Mutational analysis of a nanobody against a putative metal-sulfur cluster biosynthetic enzyme

The target is a putative metal-sulfur cluster biosynthetic enzyme from unclassified Candidatus Bathyarchaeota, possibly a single domain of it.

Target sequence: MVEVNGLSEVERELYERLKEVVDPEFGFSIVERGLIDEIEVKGDKAKIVYHLTVPFCPPVFALHIGREIKRKALSISGVKEVEVRVQGHIQEEEINKALKEGE

Starting nanobody, numbered sequentially along the chain: QVQLQESGGGLVQSGGSLRLSCAASRNIADMIRVGWYRQAPGNQRELVASIYNNDGTYYVDSVKGRFTISRDIAENTVYLQMNSLNPEDTAVYYCKGFEGLSDDIYAYWGKGTQVTVSS

Predicted starting complex, target first:
């Protein structure tokens, strides 16, 4: 879970933007449900790590969320490259490979 | 396009049991997830339980140990067995189906069935 008080200004802007990403299974914000584990912005590169409420759900749900996270991060001024990773999912390697290929 | 029809609701005494059914107009084997949700008056609709196409299940804490979600592909139906009911379980219960097509997720709701648990 990300500690908001430790974020830089650009990381805080990203955190606020990620509140707009909704979990399609549960219908709530992924930020409000504590699903974001890491946010880091260095220069023009952002890294976001997240998990899911259900670690064995079909990969399409994880991919949907990860791709939405990537879209929101790319909307931040100055961010040109985004790495999005899921952790704790039983198929995380497959999902993370797909998220990287969609870059 | 997919039609979902819930049934099995009704009035039951506290401590009693009900079994809800969600019949689908298409093969439920093609659904990546079916979930049961409920909505009490004045509240938002909330997830109760889910079953996935790999037969994995998920339950919210308030129903764990009391409710069981299952499916029967031959009958094209998803079930919610509800045991040890209490008045806080009173709500309209809805099933929601999810289909994944390429990179998109499509969802559709049933019409709901009323469950009323008297004290």
């Amino acid at each position: 879970m990300v500690e908001v008080n430790g974020l830089s200004e650009v990381e805080r802007e990203l955190y606020e933007r990620l509140k707009e990403v909704v979990d399609p299974e549960f219908g709530f914000s992924i930020v409000e449900r504590g699903l974001i584990d890491e946010i880091e912005v260095k220069g023009d590169k952002a890294k976001i790590v997240y998990h899911l409420t259900v670690p064995f759900c079909p990969p399409v749900f994880a991919l949907h969320i990860g791709r939405e996270i990537k879209r929101k991060a790319l909307s931040i001024s100055g961010v040109k490259e985004v790495e999005v990773r899921v952790q704790g999912h039983i198929q995380e390697e497959e999902i993370n490979k797909a998220l990287k290929e969609g870059e | 396009q997919v039609q979902l029809q819930e049934s099995g609701g009704g009035l039951v005494q506290s401590g009693g049991s009900l079994r809800l059914s969600c019949a689908a107009s298409r093969n439920i084997a093609d659904m990546i997830r079916v979930g049961w949700y409920r909505q009490a008056p004045g509240n938002q609709r909330e997830l109760v339980a889910s079953i996935y196409n790999n037969d994995g299940t998920y339950y919210v804490d308030s129903v764990k140990g009391r409710f069981t979600i299952s499916r029967d592909i031959a009958e094209n139906t998803v079930y919610l067995q509800m045991n040890s009911l209490n008045p806080e379980d009173t709500a309209v219960y809805y099933c929601k189906g999810f289909e994944g097509l390429s990179d998109d997720i499509y969802a559709y709701w049933g019409k709901g069935t009323q469950v009323t648990v008297s004290s």

All structures and binding outcomes here are computed, and none has been tested experimentally.

Trial 1. Tyr58Ala, in the binder's CDR2, is predicted to bind worse than the starting design, which remains the baseline. The tyrosine packs against target loop residues Phe26, Thr53 and Val54. With alanine the binder cannot be placed reliably, probably because a methyl group covers too little of this largely nonpolar patch.

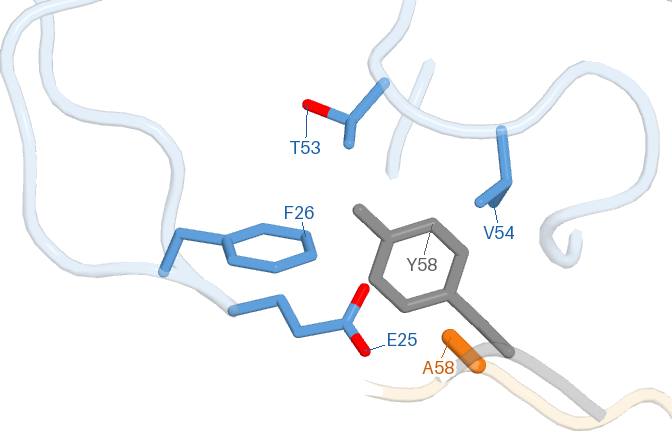
Tyr58Ala beside target Glu25, Phe26, Thr53 and Val54, with the old side chain gray, the new one orange and target residues blue. Dashes in these pictures mark polar contacts in a single prediction; only those that persist from model to model count as bonds in the text.

Trial 2. Tyr52Leu in CDR2 with Ile105Thr in CDR3 scores below the baseline and is dropped. Tyr52 hydrogen-bonds to target Glu25 and packs against it and Val54, Phe56, Cys57 and Pro58. Ile105 rests on the target's helical Val60, Phe61 and His64. Both replacements offer less surface for packing, and the variant has no dependable pose, but either mutation could be responsible.

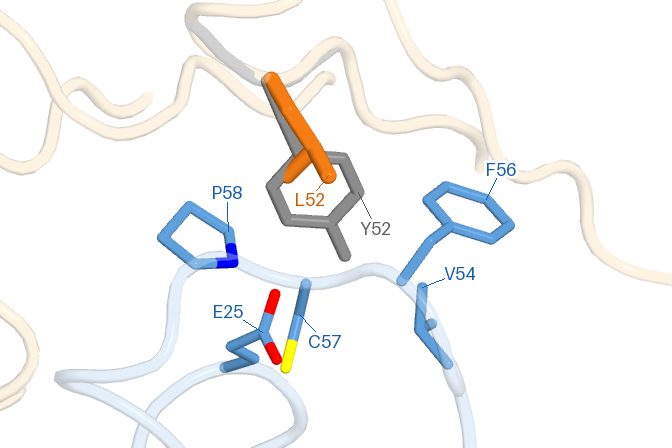
Tyr52Leu overlaid on the earlier pose, with target Glu25, Val54, Phe56, Cys57 and Pro58.

Trial 3. With Gly100Asp and Asp104Thr, both in CDR3, computed binding goes up, and the pair enters the baseline. Asp100 packs against target Val60, where glycine made no lasting contact. Position 104 makes none before or after, and binder Asp103 loses its salt bridge to target Arg67. The added packing may help, though the two mutations are not separated.

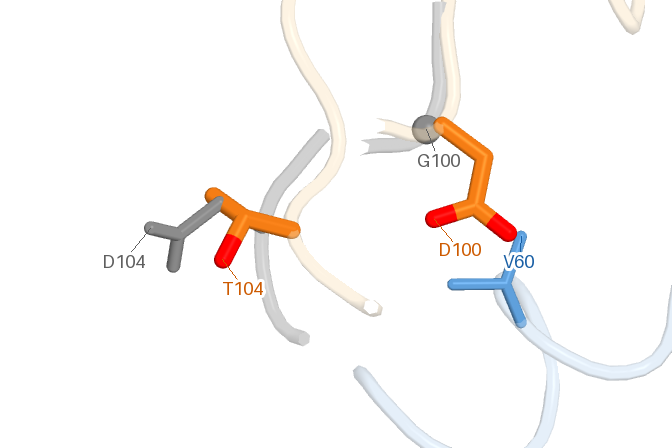
Gly100Asp and Asp104Thr with target Val60.

Trial 4. Tyr52Asn is expected to be a much weaker binder and is discarded. No credible pose emerges. Asparagine can form hydrogen bonds, but it is probably too short and polar to replace a ring that lies along the target's Val54–Pro58 loop while its hydroxyl reaches toward Glu25.

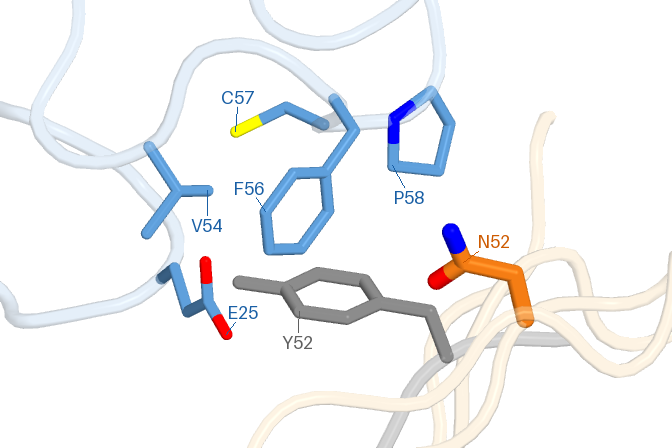
Tyr52Asn with target Glu25, Val54, Phe56, Cys57 and Pro58.

Trial 5. The combination of Tyr58Asn and Ile105Met scores far below the baseline, which stands. It removes the ring over target Phe26, Thr53 and Val54, and swaps the branched side chain on the target helix for a more flexible one. The binder's placement becomes uncertain, so neither new residue can be assigned contacts.

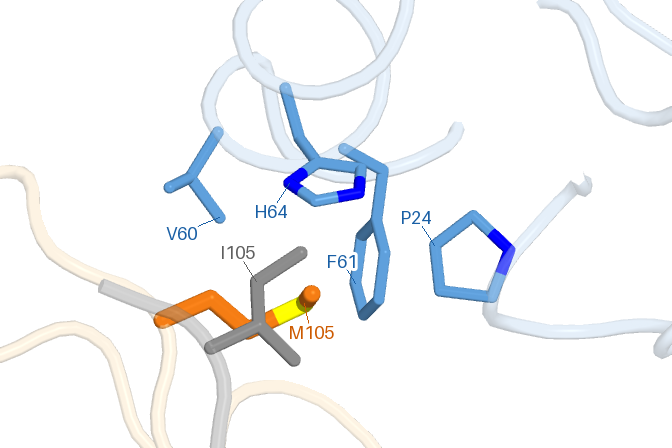
Ile105Met with target Pro24, Val60, Phe61 and His64.

Trial 6. Ile32Val in CDR1 with Asp55Gly in CDR2 is predicted to bind better and becomes the baseline. Valine keeps isoleucine's contact with target Phe61 and adds Pro58. Position 55 has no steady contact in either form, but neighboring binder Asn54 recovers a hydrogen bond to the target Phe56 backbone that the starting design had. A closer fit at 32 or a more pliable CDR2 could account for the gain.

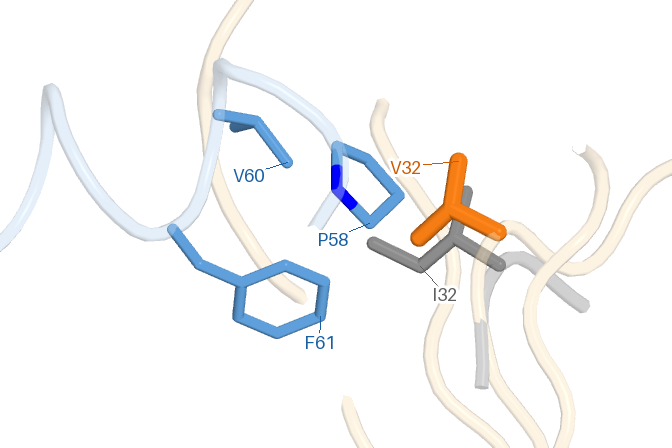
Ile32Val with target Pro58, Val60 and Phe61.

Trial 7. For Val32Leu with Tyr58Glu, computed binding goes down sharply, and neither is kept. The modelled complex is unreliable. Leucine may crowd the spot that valine fills against target Pro58 and Phe61, while glutamate brings a charge to the nonpolar patch at target Phe26 and Val54, near the acidic Glu25.

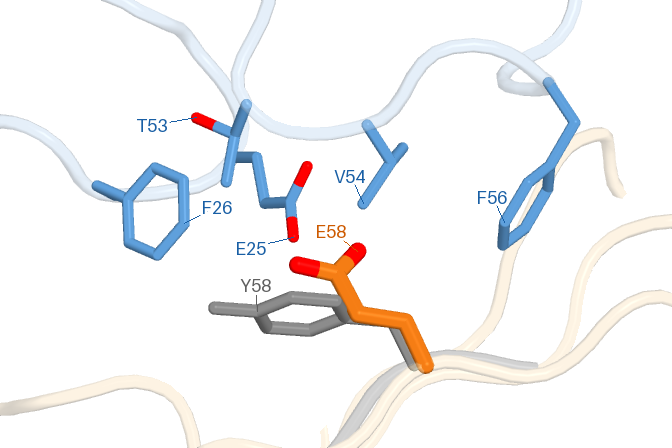
Tyr58Glu with target Glu25, Phe26, Thr53, Val54 and Phe56.

Trial 8. Tyr58Asn alone is computed to be unfavorable and is set aside. Asparagine still touches target Val54 but gives up Phe26 and Thr53, suggesting that the ring's breadth matters. The drop is smaller than in trial 5, which may implicate Ile105Met there, although the baselines differ.

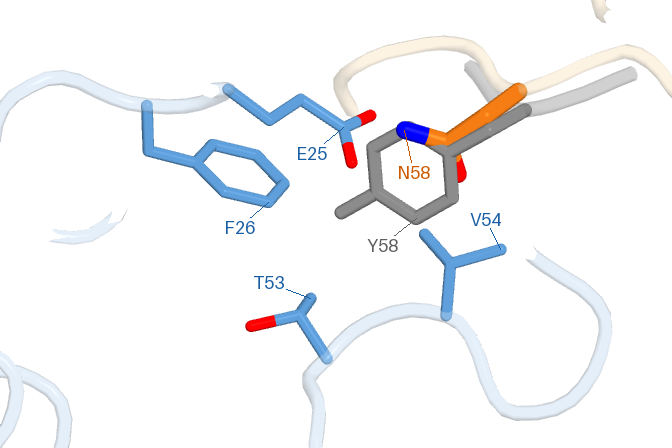
Tyr58Asn with target Glu25, Phe26, Thr53 and Val54.

Trial 9. Phe98Leu with Asp100Arg, both in CDR3, is predicted to bind far worse, leaving the baseline unchanged. Phe98 packs on target Phe61 and Asp100 on Val60, whereas the variant finds no convincing pose. Losing the aromatic pairing is one plausible cause, and adding a long cation near a helix that carries target Arg67 is another.

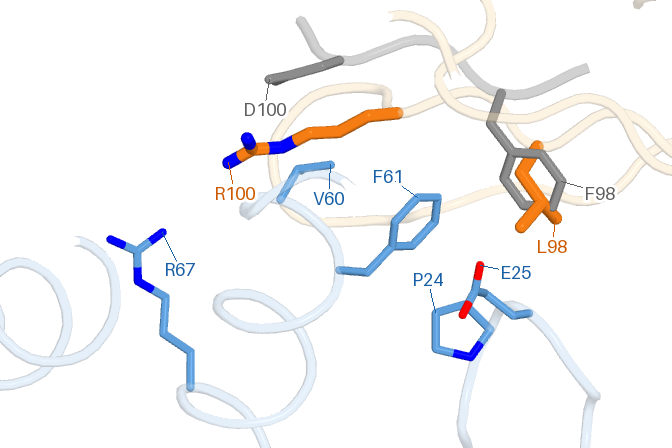
Phe98Leu and Asp100Arg with target Pro24, Glu25, Val60, Phe61 and Arg67.

Trial 10. Tyr52Ile with Tyr58Arg scores below the baseline and is not retained. The binder shifts, with Ile52 touching only target Pro58 and Arg58 only target Phe56. Binder Arg33 trades packing on target Glu25 for Pro58, and Val32 leaves target Phe61. Framework Tyr37 exchanges its bond to the Glu25 backbone for packing and another hydrogen bond with that residue. These adjustments apparently fail to replace the two rings.

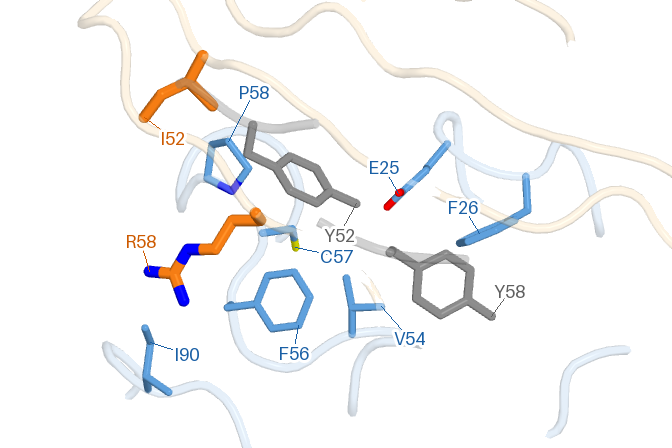
Tyr52Ile and Tyr58Arg with target Glu25, Phe26, Val54, Phe56, Cys57 and Pro58.

Trial 11. Val32Thr is computed to be strongly unfavorable, so valine stays. No trustworthy pose is found. Threonine has nearly valine's shape but replaces a methyl with a hydroxyl, which suggests that the surface at target Pro58 and Phe61 prefers a nonpolar partner.

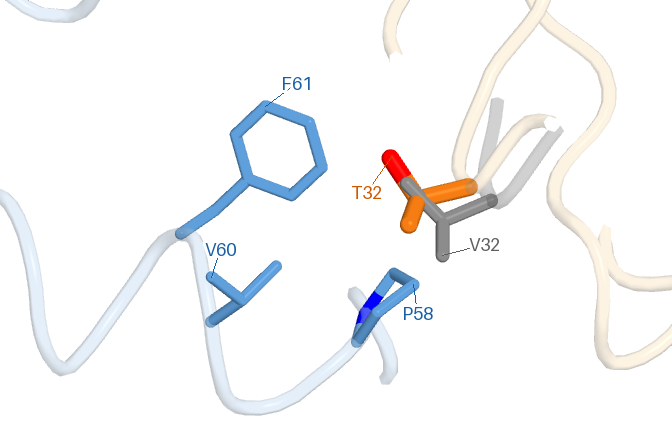
Val32Thr with target Pro58, Val60 and Phe61.

Trial 12. A variant carrying Tyr52Leu and Gly56Lys in CDR2 is expected to be a far weaker binder and is rejected. Its position on the target is unresolved. Gly56 only grazes target Phe56, and lysine adds bulk and charge there. Losing Tyr52's hydrogen bond and broad packing could, however, be explanation enough.

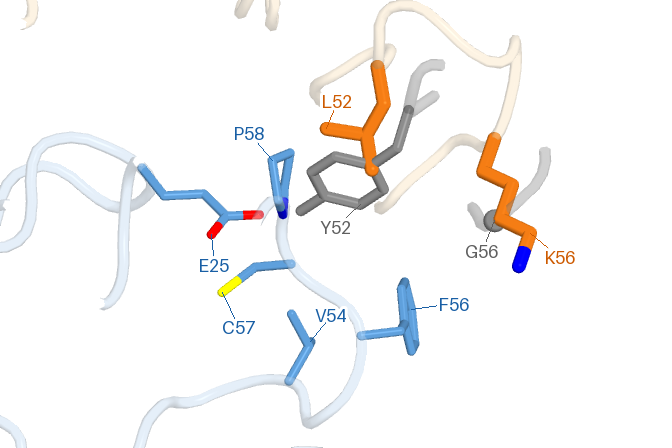
Tyr52Leu and Gly56Lys with target Glu25, Val54, Phe56, Cys57 and Pro58.

Trial 13. Computed binding goes down with Asn54Trp and Gly56Leu in CDR2, and the baseline holds. Trp54 packs on target Cys57 and Pro58, Leu56 packs on target Phe56, and binder Asp103 gains a backbone hydrogen bond with target Arg67. However, Asn54's bond to the Phe56 backbone disappears, and binder Tyr58 leaves target Thr53. The extra hydrophobic bulk seems not to repay these losses.

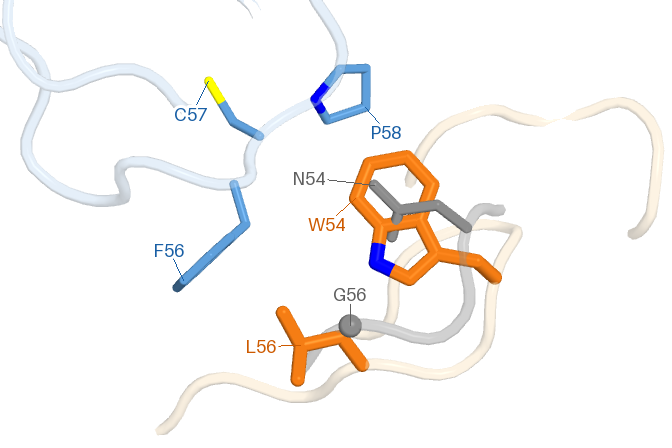
Asn54Trp and Gly56Leu with target Phe56, Cys57 and Pro58.

Trial 14. Val32Thr with Asp100Glu scores far below the baseline and is dropped. The residues that touch target Pro58, Phe61 and Val60 are replaced, and no clear pose remains. Because Val32Thr alone has a similar effect, little can be inferred about lengthening the acid at 100.

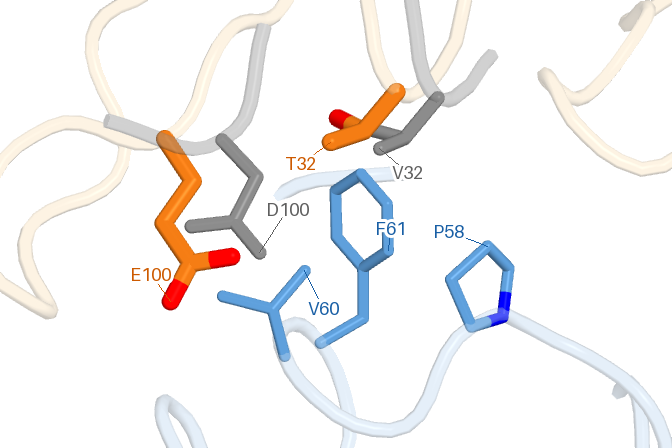
Val32Thr and Asp100Glu with target Pro58, Val60 and Phe61.

Trial 15. Asn54Leu with Asp103Asn is predicted to bind worse and is not carried forward. Leucine cannot make asparagine's hydrogen bond to the target Phe56 backbone and finds no stable contact. Asp103 brushes target Val60 and Arg67, and Asn103 only Val60. Binder Val32 also loses target Phe61, while Tyr52 loses packing on target Glu25 and Cys57. As in trial 13, Asn54 may help seat CDR2, though it is not tested alone.

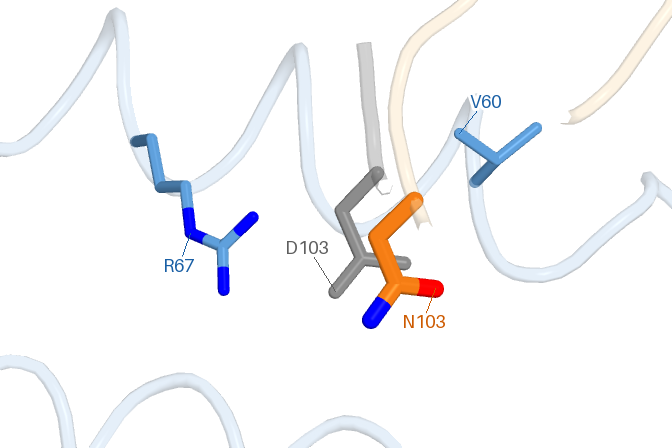
Asp103Asn with target Val60 and Arg67.

Trial 16. With Val32Trp, computed binding falls steeply, and the baseline is retained. The binder no longer docks in a well-defined way. The indole is probably too large for the space beside target Pro58 and Phe61, which with the threonine result points to limits on both size and polarity.

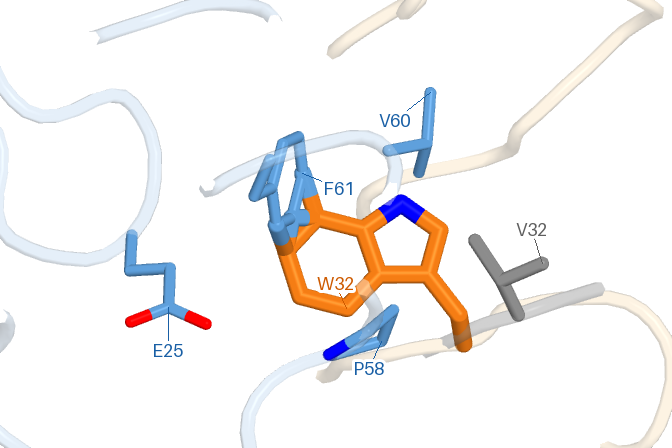
Val32Trp with target Glu25, Pro58, Val60 and Phe61.

Trial 17. Arg33Ser, in CDR1, is expected to be a much stronger binder and becomes the baseline. Arginine packs on target Glu25 and Phe61 and forms a salt bridge with Glu25, while serine keeps only Phe61. Binder Val32 also loses Phe61. In exchange, binder Ser50 hydrogen-bonds to target Glu25, Lys96 to the target Pro24 backbone, and the Asp103 backbone to target Arg67. Removing the long side chain plausibly lets the target loop settle among other partners, outweighing the salt bridge.

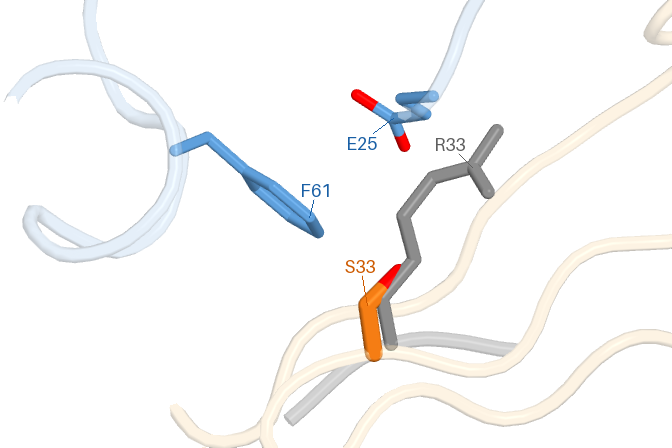
Arg33Ser with target Glu25 and Phe61.

Trial 18. Ser50Asn, in CDR2, scores below the baseline, and serine is kept. Both residues hydrogen-bond to target Glu25, and binder Val32 even gains packing on target Val60 and Phe61. The contacts do not explain the decline.

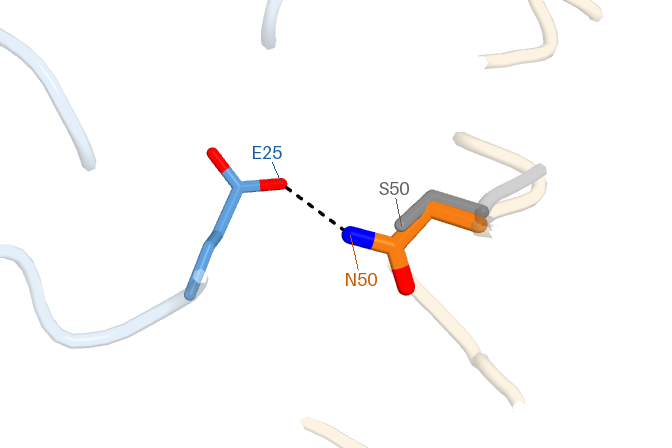
Ser50Asn with target Glu25.

Trial 19. Tyr52Ile alone is predicted to bind far worse and is discarded. Isoleucine keeps target Phe56 and Pro58 but loses Val54, Cys57 and all contact with Glu25. Binder Ser33 picks up a hydrogen bond to Glu25, but Asn54 loses its bond to the target Phe56 backbone. A nonpolar side chain seems to do only part of tyrosine's job.

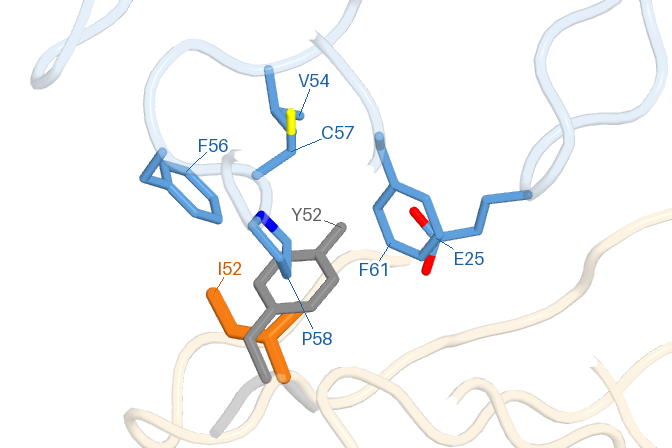
Tyr52Ile with target Glu25, Val54, Phe56, Cys57, Pro58 and Phe61.

The best design is the trial 17 variant, carrying Ile32Val, Arg33Ser, Asp55Gly, Gly100Asp and Asp104Thr. It is predicted to bind far better than the starting nanobody, with a confidently modelled interface.

Final sequence: QVQLQESGGGLVQSGGSLRLSCAASRNIADMVSVGWYRQAPGNQRELVASIYNNGGTYYVDSVKGRFTISRDIAENTVYLQMNSLNPEDTAVYYCKGFEDLSDTIYAYWGKGTQVTVSS

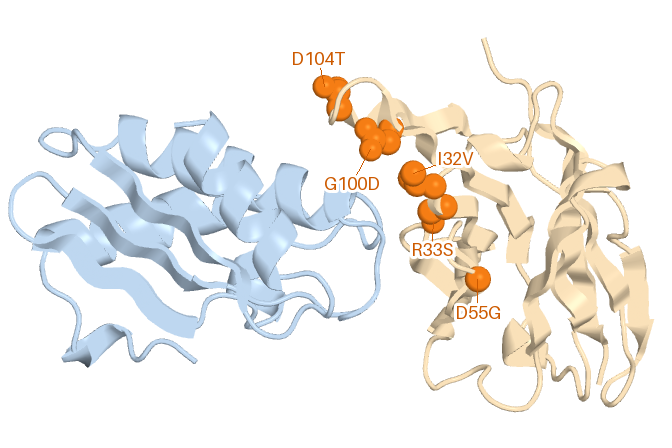
The final complex, with the target pale blue, the binder pale orange and side chains that differ from the start as orange spheres.

On the target's loops, the predictions favor aromatic packing supported by hydrogen bonds. Binder Tyr52 spans target Glu25 and the Val54–Pro58 loop, Tyr58 covers Phe26 and Val54, and framework Leu47 also meets Phe26. Every variant replacing either tyrosine scores lower. Target Glu25 is best served by neutral partners, with binder Ser50 and Tyr52 bonding to it, Tyr37 bonding to its backbone, and a small serine preferred to arginine at 33. Binder Asn54 and Lys96 add bonds to the backbones of target Phe56 and Pro24.

Around the target helix, the predictions favor mostly nonpolar contact. Binder Phe98 and Ile105 bridge target Pro24 and Phe61, with Ile105 also covering Val60 and His64. Asp100 meets target Val60, and the Asp103 backbone bonds to target Arg67. These CDR3 preferences are less certain, since no position there is varied alone. Binder position 32, beside target Pro58, suits a compact nonpolar residue such as valine. The predictions argue against polar or bulky residues at 32, hydrophobic replacements for Asn54, enlarging Ser50 to asparagine, and keeping a salt bridge merely because it is present.